# Designing a minibinder for low molecular weight phosphotyrosine protein phosphatase

Our target is a vertebrate low molecular weight phosphotyrosine protein phosphatase, an enzyme that removes phosphate from tyrosine residues. The site is mostly loops, bordered by stretches of helix, and it mixes aromatic, polar and charged side chains.

Here is the target: MKRRVLFVCFGNTCRSPMAEAIFKKLVAERGISDQWDADSAGTSNFALGCQPDNRALGCLARHGLSSNHRGRQITKSDFMEFDYIFCMDTRNLSLLEQFSKDFVNAKAHPLLLGSLDPHEELIISDPFNGGSREYERAYEQCLRCIQAFLSTHS

And here is our 93-residue starting binder: MNELIKKILEKMQKRFGIKQSEAQRELLKVLEEFLEENGIEELSEEELDFLVQNAMEAYGTAEFTLSKIIEDKEEIKKRVKEIVKEHLKKLLQ

Here is the predicted structure of the unmutated complex.
């Protein structure tokens, strides 16, 4: 039986699909794909059915990764079905906490992914209006946090 | 006006590709109405980026919040439009 991790950002086009791809790569490299499953979602509905941002796909490609994710909005059932829900910034967290505060028997509560960062960079900022350096920073932050997560949950 | 809306559409297409979601189309309508209602015909590139970013954030937050308590999608769209326009008007002040 697989443990399930959901990555969440505002649009589900940049940060959360990158985190999902990184997670899937790392569990495959560690030979534990049979123990873990991952997905991503957004708080907004802007990217329903859309592929990730081309710049996020470009960033992933520079690191030898890809994504076939299609954007979706987080739902109540995600809180009942996922073991972990990680979001990227405090705005994500506030919305998710408010959204889920009255859910009975939720399996997961939202946490900042950056809370796991050994470098203590708590916030994984939205790179949308930035350049390639902002996308690379977000990638590196997600990588560090996911590595830390898997090291303590293996 | 037509040039400004064209620039907004181009920014959205660059981010999300040529296939637009319903939410993207609705946001474009909201921005078009807002700009017309407020007589805004020209914006610098920086002003346009600021407007689009704030509108997207307001739209997405409002839709997410209302969708928990309202099931009628048309009512959600109506209320979201009102919320976004009010938010953008406050930014002009």
């Amino acid at each position: 039986m697989k443990r399930r991790v959901l990555f969440v950002c505002f649009g589900n086009t940049c940060r959360s699909p990158m985190a999902e791809a990184i997670f899937k790569k790392l569990v495959a490299e560690r030979g534990i794909s049979d123990q873990w499953d991952a997905d991503s979602a957004g708080t907004s509905n802007f990217a329903l059915g859309c592929q990730p941002d081309n710049r996020a796909l470009g960033c992933l490609a520079r690191h030898g990764l890809s994504s076939n994710h299609r954007g979706r909005q987080i739902t109540k059932s995600d809180f009942m079905e996922f073991d972990y829900i990680f979001c990227m910034d405090t705005r994500n967290l506030s919305l998710l906490e408010q959204f889920s505060k009255d859910f009975v028997n939720a399996k997961a509560h939202p946490l900042l992914l950056g809370s796991l960062d050994p470098h203590e960079e708590l916030i994984i900022s939205d790179p949308f209006n930035g350049g390639s350096r902002e996308y690379e920073r977000a990638y590196e932050q997600c990588l560090r946090c996911i590595q830390a997560f898997l090291s303590t949950h293996s | 006006m037509n040039e400004l809306i064209k620039k907004i559409l181009e920014k959205m297409q660059k981010r999300f590709g040529i296939k637009q979601s319903e939410a993207q189309r609705e946001l474009l309508k909201v921005l078009e109405e807002f700009l017309e209602e407020n007589g805004i015909e020209e914006l610098s590139e920086e002003e346009l980026d600021f407007l689009v970013q704030n509108a997207m954030e307001a739209y997405g937050t409002a839709e997410f919040t209302l969708s928990k308590i309202i099931e009628d999608k048309e009512e959600i769209k109506k209320r979201v439009k009102e919320i976004v326009k009010e938010h953008l008007k406050k930014l002009l002040q």

Every structure and outcome we discuss is computed, and none is measured. Each trial makes one or more swaps in the best design so far, which I call the incumbent. Swaps always refer to binder residues.

## The Phe99 patch and the Phe46 loop of the target

We begin with Phe64Lys. Phe64, on the binder's third helix, rests on a patch formed by target Thr43, Gln73, Ile74, Leu95 and Phe99. The swap is predicted to be very harmful. No reliable bound arrangement emerges, probably because a charge is costly to bury against this largely greasy surface.

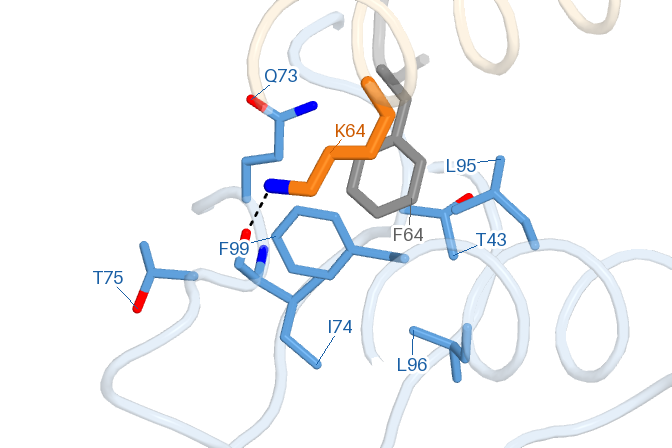
Phe64Lys beside target Ile74, Leu95 and Phe99, with the old side chain gray, the new one orange and target residues blue. In every panel, a dashed line is a polar contact in that particular model; the text goes by what most predictions agree on, which may be fewer bonds.

Next comes Ser21Asp, in a binder loop where serine hydrogen bonds to the backbone of target Phe46. This is expected to reduce affinity. Aspartate only grazes target Asn45, Phe46 and Leu48, and the lost hydrogen bond is the likely cost.

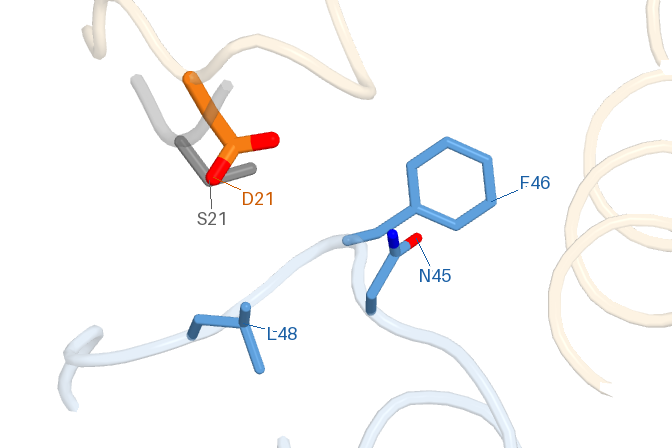
Ser21Asp near target Asn45, Phe46 and Leu48.

Now consider Arg15Tyr/Thr61Leu/Glu63Tyr. On the first helix, Arg15 forms a salt bridge with target Asp126 and leans on Phe128. On the third, Thr61 brushes target Arg91 and Leu95, while Glu63 hydrogen bonds to target Asn45 and Gln73. The variant scores far below the incumbent. Its placement is uncertain; losing polar partnerships may matter, but we cannot single out a swap.

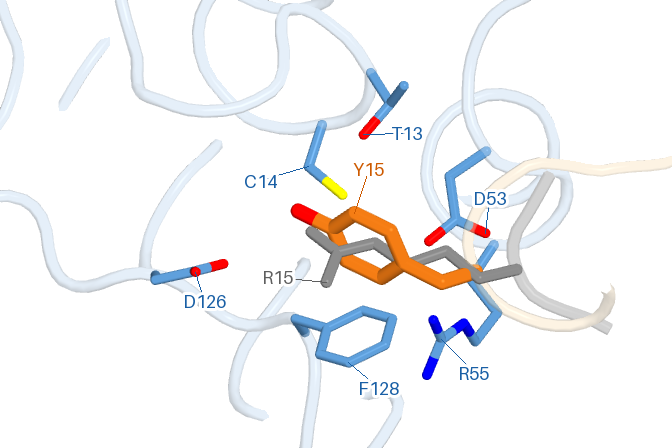
Arg15Tyr, laid onto the incumbent's pose, near target Asp126 and Phe128.

Ala23His takes us to the second helix, where alanine sits against target Asn45 and Phe46. We expect a large drop in affinity here. Histidine keeps both contacts and even hydrogen bonds to Asn45, so the contacts don't explain the loss. Crowding is one possibility.

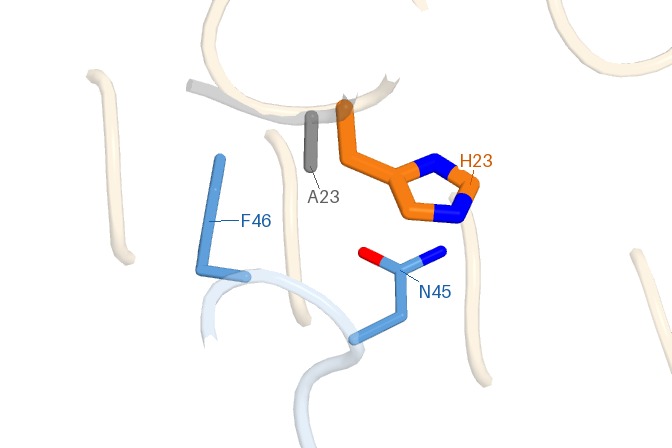
Ala23His beside target Asn45 and Phe46.

What about Ala23Lys, facing those same two target residues? It is predicted to be strongly harmful too. The binder finds no dependable position, suggesting that even a flexible side chain struggles to replace alanine's small methyl group.

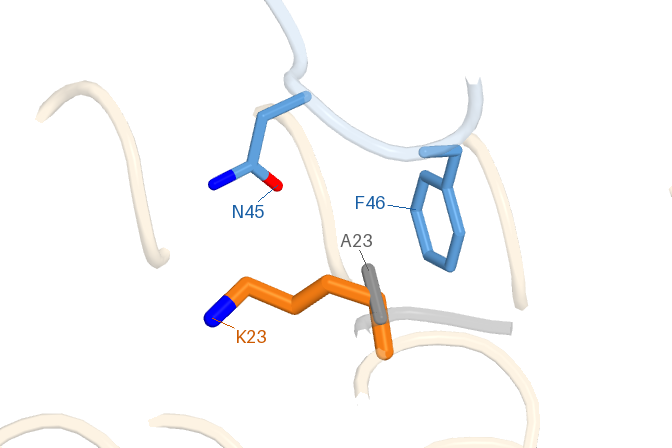
Ala23Lys beside target Asn45 and Phe46.

Met56Ser shortens a third-helix side chain that touches target Phe46. The swap is predicted to be harmless, though no gain, and the incumbent stays. Serine still reaches Phe46. Binder Phe16 and Gln24 gain packing against target Phe10 and Phe46 respectively, while binder Glu63 loses its packing against Asn45, so small adjustments may balance out.

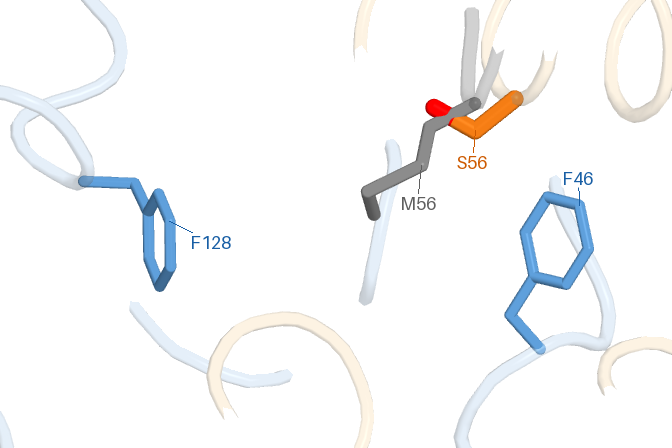
Met56Ser near target Phe46 and Phe128.

In Phe16Tyr/Gln24Met/Glu63Leu, the original Phe16 touches target Thr13 and Phe46, Gln24 hydrogen bonds to the Phe46 backbone, and Glu63 bonds to target Asn45 and Gln73. Predicted affinity falls sharply. No convincing complex forms, perhaps because methionine and leucine cannot replace those hydrogen bonds, although tyrosine's hydroxyl could also interfere.

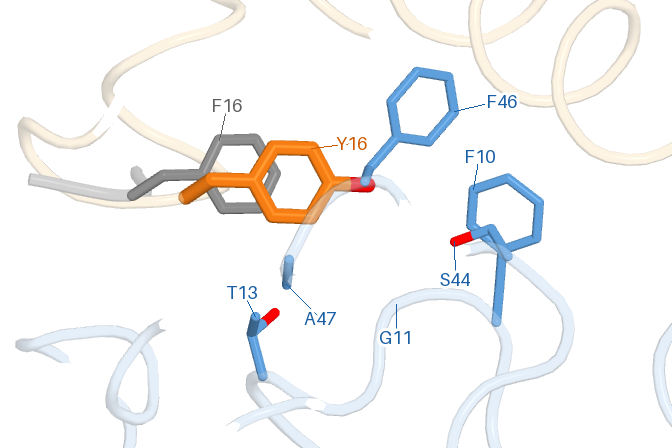
Phe16Tyr near target Phe10, Thr13 and Phe46.

## Target Arg91 and the surrounding surface

Glu57Ser/Phe64His/Thr65Glu runs along the third helix. Glu57 pairs with target Arg91, Phe64 covers the Phe99 patch, and Thr65 just reaches target Leu95. Together the swaps score far below the incumbent. The binding geometry is unresolved, plausibly because polar groups now face greasy ones.

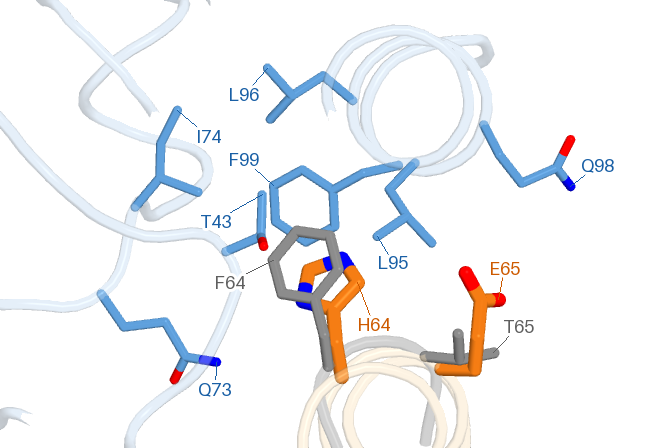
Phe64His/Thr65Glu, laid onto the incumbent's pose, near target Leu95, Gln98 and Phe99.

Ala23Leu/Glu57Trp/Tyr59Asn replaces the partner of target Arg91 and two residues touching target Phe46. The combination is predicted to be harmful. Leu23 and Asn59 keep their predecessors' contacts, Trp57 lies against target Phe10 and Arg91, and Thr61 settles onto target Leu95. But binder Ser21 and Gln24 both lose their hydrogen bonds to the Phe46 backbone, which may outweigh the added packing.

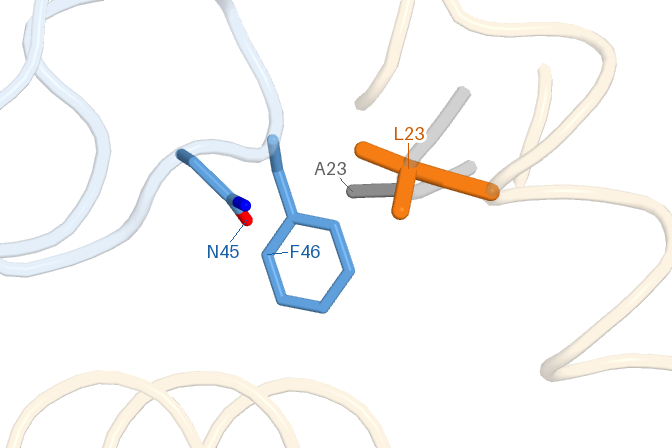
Ala23Leu beside target Asn45 and Phe46.

Glu57Arg reverses the binder's charge in the salt bridge with target Arg91. It scores about level with the incumbent, which we keep. The two arginines lie against each other despite their like charges, so this salt bridge appears dispensable.

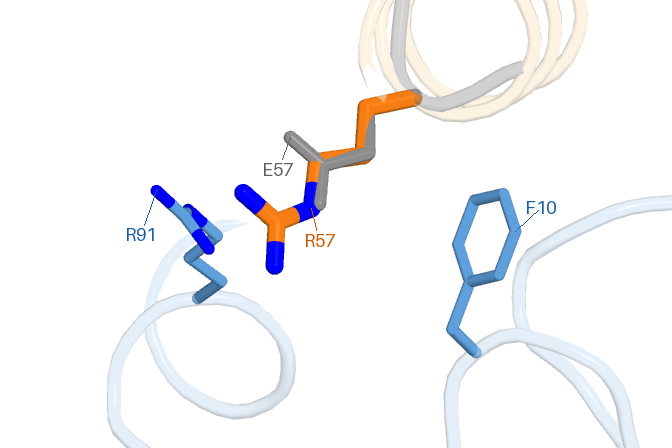
Glu57Arg near target Phe10 and Arg91.

## The binder's third helix and its neighbours

Take Ala23Trp/Gln53Thr/Phe64Tyr. Ala23 meets target Asn45 and Phe46, Gln53 skims target Asn129, and Phe64 occupies the Phe99 patch. These swaps are expected to reduce affinity greatly. The binder cannot be placed with confidence. Bulk at position 23 is a suspect, given the earlier single swaps, but this trial doesn't isolate it.

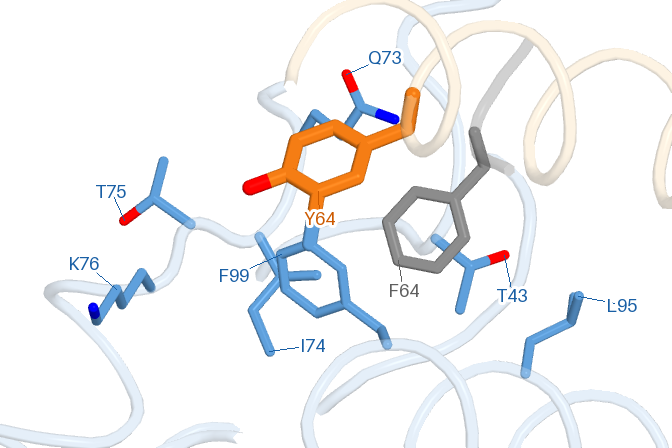
Phe64Tyr near target Gln73, Ile74, Leu95 and Phe99.

Met56Phe/Glu63Gln/Phe64Asn alters the residues touching, respectively, target Phe46, the Asn45 and Gln73 pair, and the Phe99 patch. The result scores far below the incumbent, with no trustworthy contacts to inspect. Small, polar asparagine may cover the patch poorly, though the other swaps could contribute.

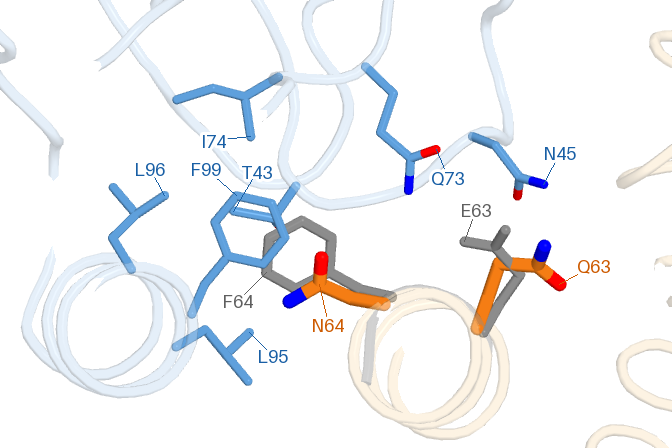
Glu63Gln/Phe64Asn, laid onto the incumbent's pose, near target Asn45, Gln73 and Phe99.

Then we have Phe16Tyr/Gly60Trp/Phe64Ile. Phe16 contacts target Thr13 and Phe46, Gly60 lightly meets target Phe10, Thr43, Ser44 and Phe46, and Phe64 sits on its patch. The predicted harm is large, and the complex is poorly defined. Tryptophan may not fit where glycine lies so close to the target, so we learn little about isoleucine itself.

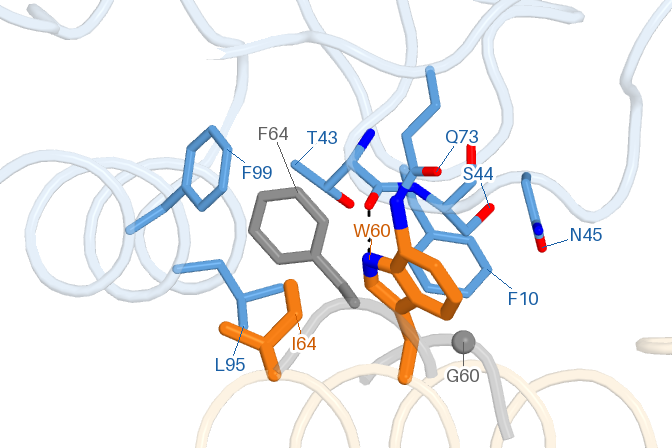
Gly60Trp/Phe64Ile near target Phe10, Thr43, Ser44 and Phe99.

In Arg15Met/Ala58Gly/Phe64Tyr, Arg15 starts out against target Asp126 and Phe128, Ala58 has no lasting target contact, and Phe64 covers the patch. Affinity is expected to drop steeply. No clear binding mode appears. A lost salt bridge, a helix loosened by glycine and a buried hydroxyl are all candidate causes.

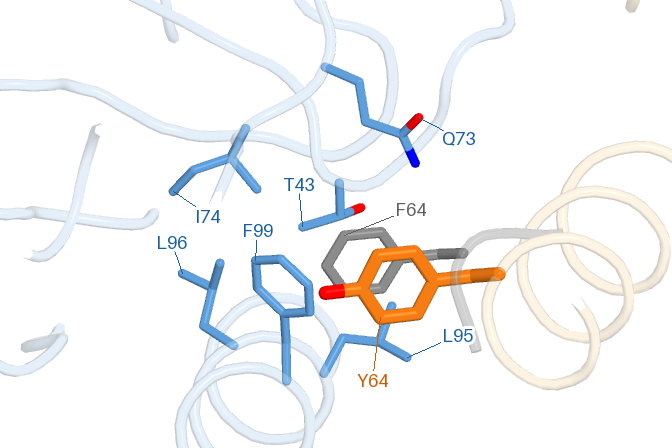
Phe64Tyr near target Thr43, Leu95 and Phe99.

Phe64Leu replaces the ring that touches target Thr43, Gln73, Ile74, Leu95 and Phe99. This is predicted to be helpful, and the variant becomes the incumbent. Leucine keeps all those partners, while binder Met56 gains packing against target Phe10, and binder Thr61 against target Leu95. A smaller side chain that is still hydrophobic may let the helix settle more snugly.

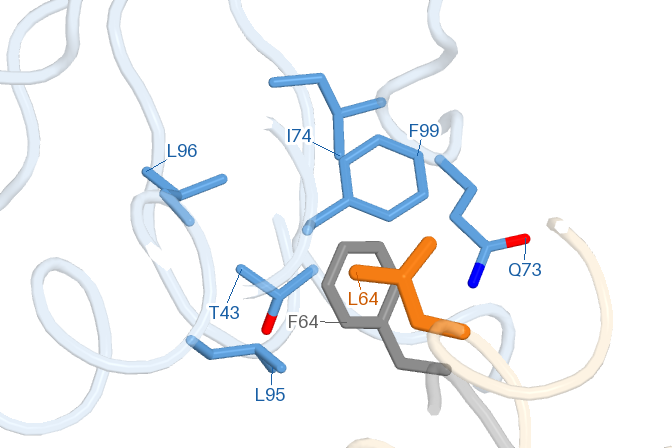
Phe64Leu among target Thr43, Gln73, Ile74, Leu95 and Phe99.

Leu64Thr shrinks the residue on that same patch further and adds a hydroxyl. It scores far below the new incumbent. Threonine hydrogen bonds to target Gln73 and the Thr43 backbone, but its packing is limited to Leu95 and Phe99. The new bonds apparently cannot repay the lost hydrophobic coverage.

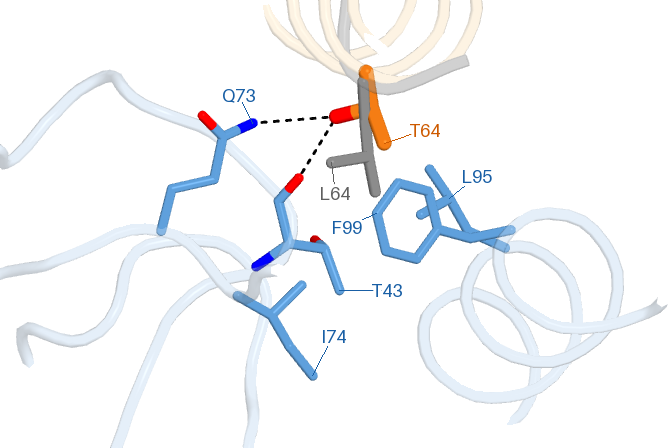
Leu64Thr near target Thr43, Gln73, Leu95 and Phe99.

Now for Thr61Asp/Thr65Ile/Ile69Tyr. Thr61 rests on target Leu95, Thr65 grazes target Leu95 and Gln98, and Ile69 makes no consistent target contact. The set is expected to enhance affinity, and all three swaps carry forward. Asp61 keeps Leu95 and adds a salt bridge to target Arg91, while Ile65 nestles against target Leu95, Gln98 and Phe99. Tyr69 finds no steady partner, and binder Glu63 lets go of target Asn45. Charge pairing and broader greasy contact are plausible reasons, but no swap earns the credit alone.

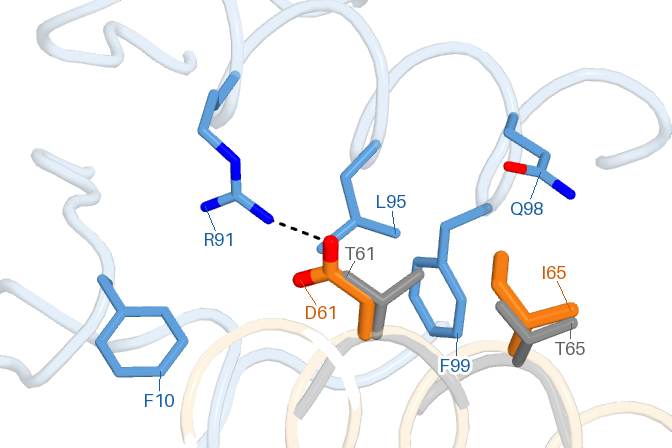
Thr61Asp/Thr65Ile near target Arg91, Leu95, Gln98 and Phe99.

Ser21Asp/Glu63Leu/Leu64Phe changes the serine bonded to the target's Phe46 backbone, the glutamate bonded to target Gln73, and the leucine on the patch. It scores below the incumbent. Phe64 keeps the patch contacts, but Asp21 and Leu63 merely brush the target. Binder Gln24 loses its hold on Phe46, binder Ala23 leaves target Asn45, and binder Glu57 approaches the like-charged target Asp126. The missing hydrogen bonds probably contribute.

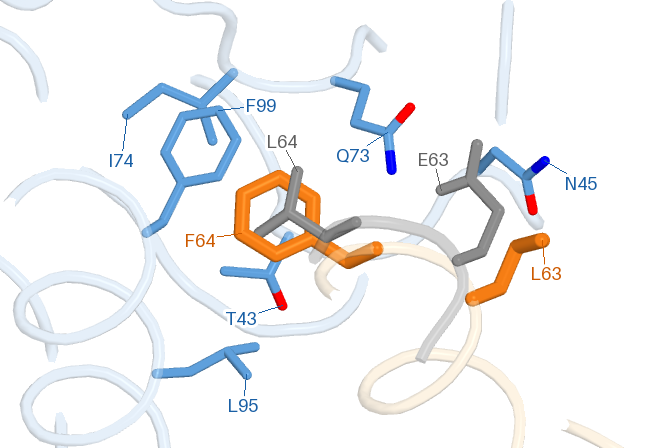
Glu63Leu/Leu64Phe near target Asn45, Gln73 and Phe99.

## The whole interface

The best design carries Thr61Asp/Phe64Leu/Thr65Ile/Ile69Tyr. It scores far above the start, and its interface is predicted with confidence.

Here is its sequence: MNELIKKILEKMQKRFGIKQSEAQRELLKVLEEFLEENGIEELSEEELDFLVQNAMEAYGDAELILSKYIEDKEEIKKRVKEIVKEHLKKLLQ

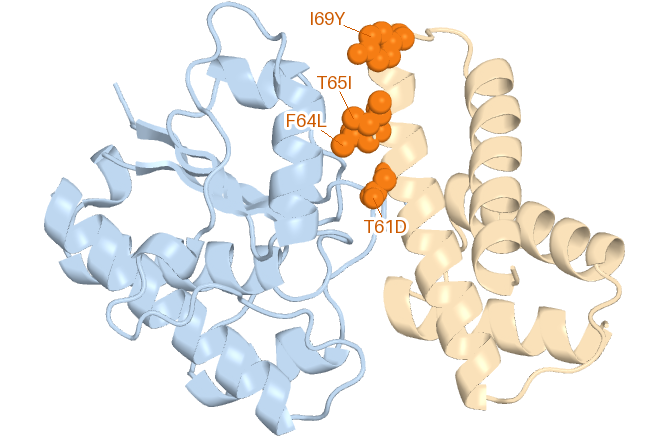
The final complex, with the target pale blue, the binder pale orange and side chains that differ from the start as orange spheres.

So what does this target want? At its Leu95 and Phe99 patch, the predictions favor a medium-sized hydrophobic residue at binder position 64: leucine ranks above phenylalanine, while lysine and threonine fare badly. Beside it, they favor acidic Asp61 facing target Arg91 and greasy Ile65 extending the contact, though these are tested only together with Tyr69.

Around target Phe46, they favor a small alanine at binder position 23, with Ser21 and probably Gln24 hydrogen bonding to the target backbone. Binder Phe16, Leu27 and Tyr59 supply nonpolar packing there, while Arg15 pairs with target Asp126, Glu63 with target Gln73 and Lys68 with target Asp102, although none is tested alone. Binder positions 56 and 57 look more forgiving.

The predictions argue against bulk at position 23, against charged or small polar residues at 64, and against gaining packing at the expense of hydrogen bonds to the target's Phe46 backbone.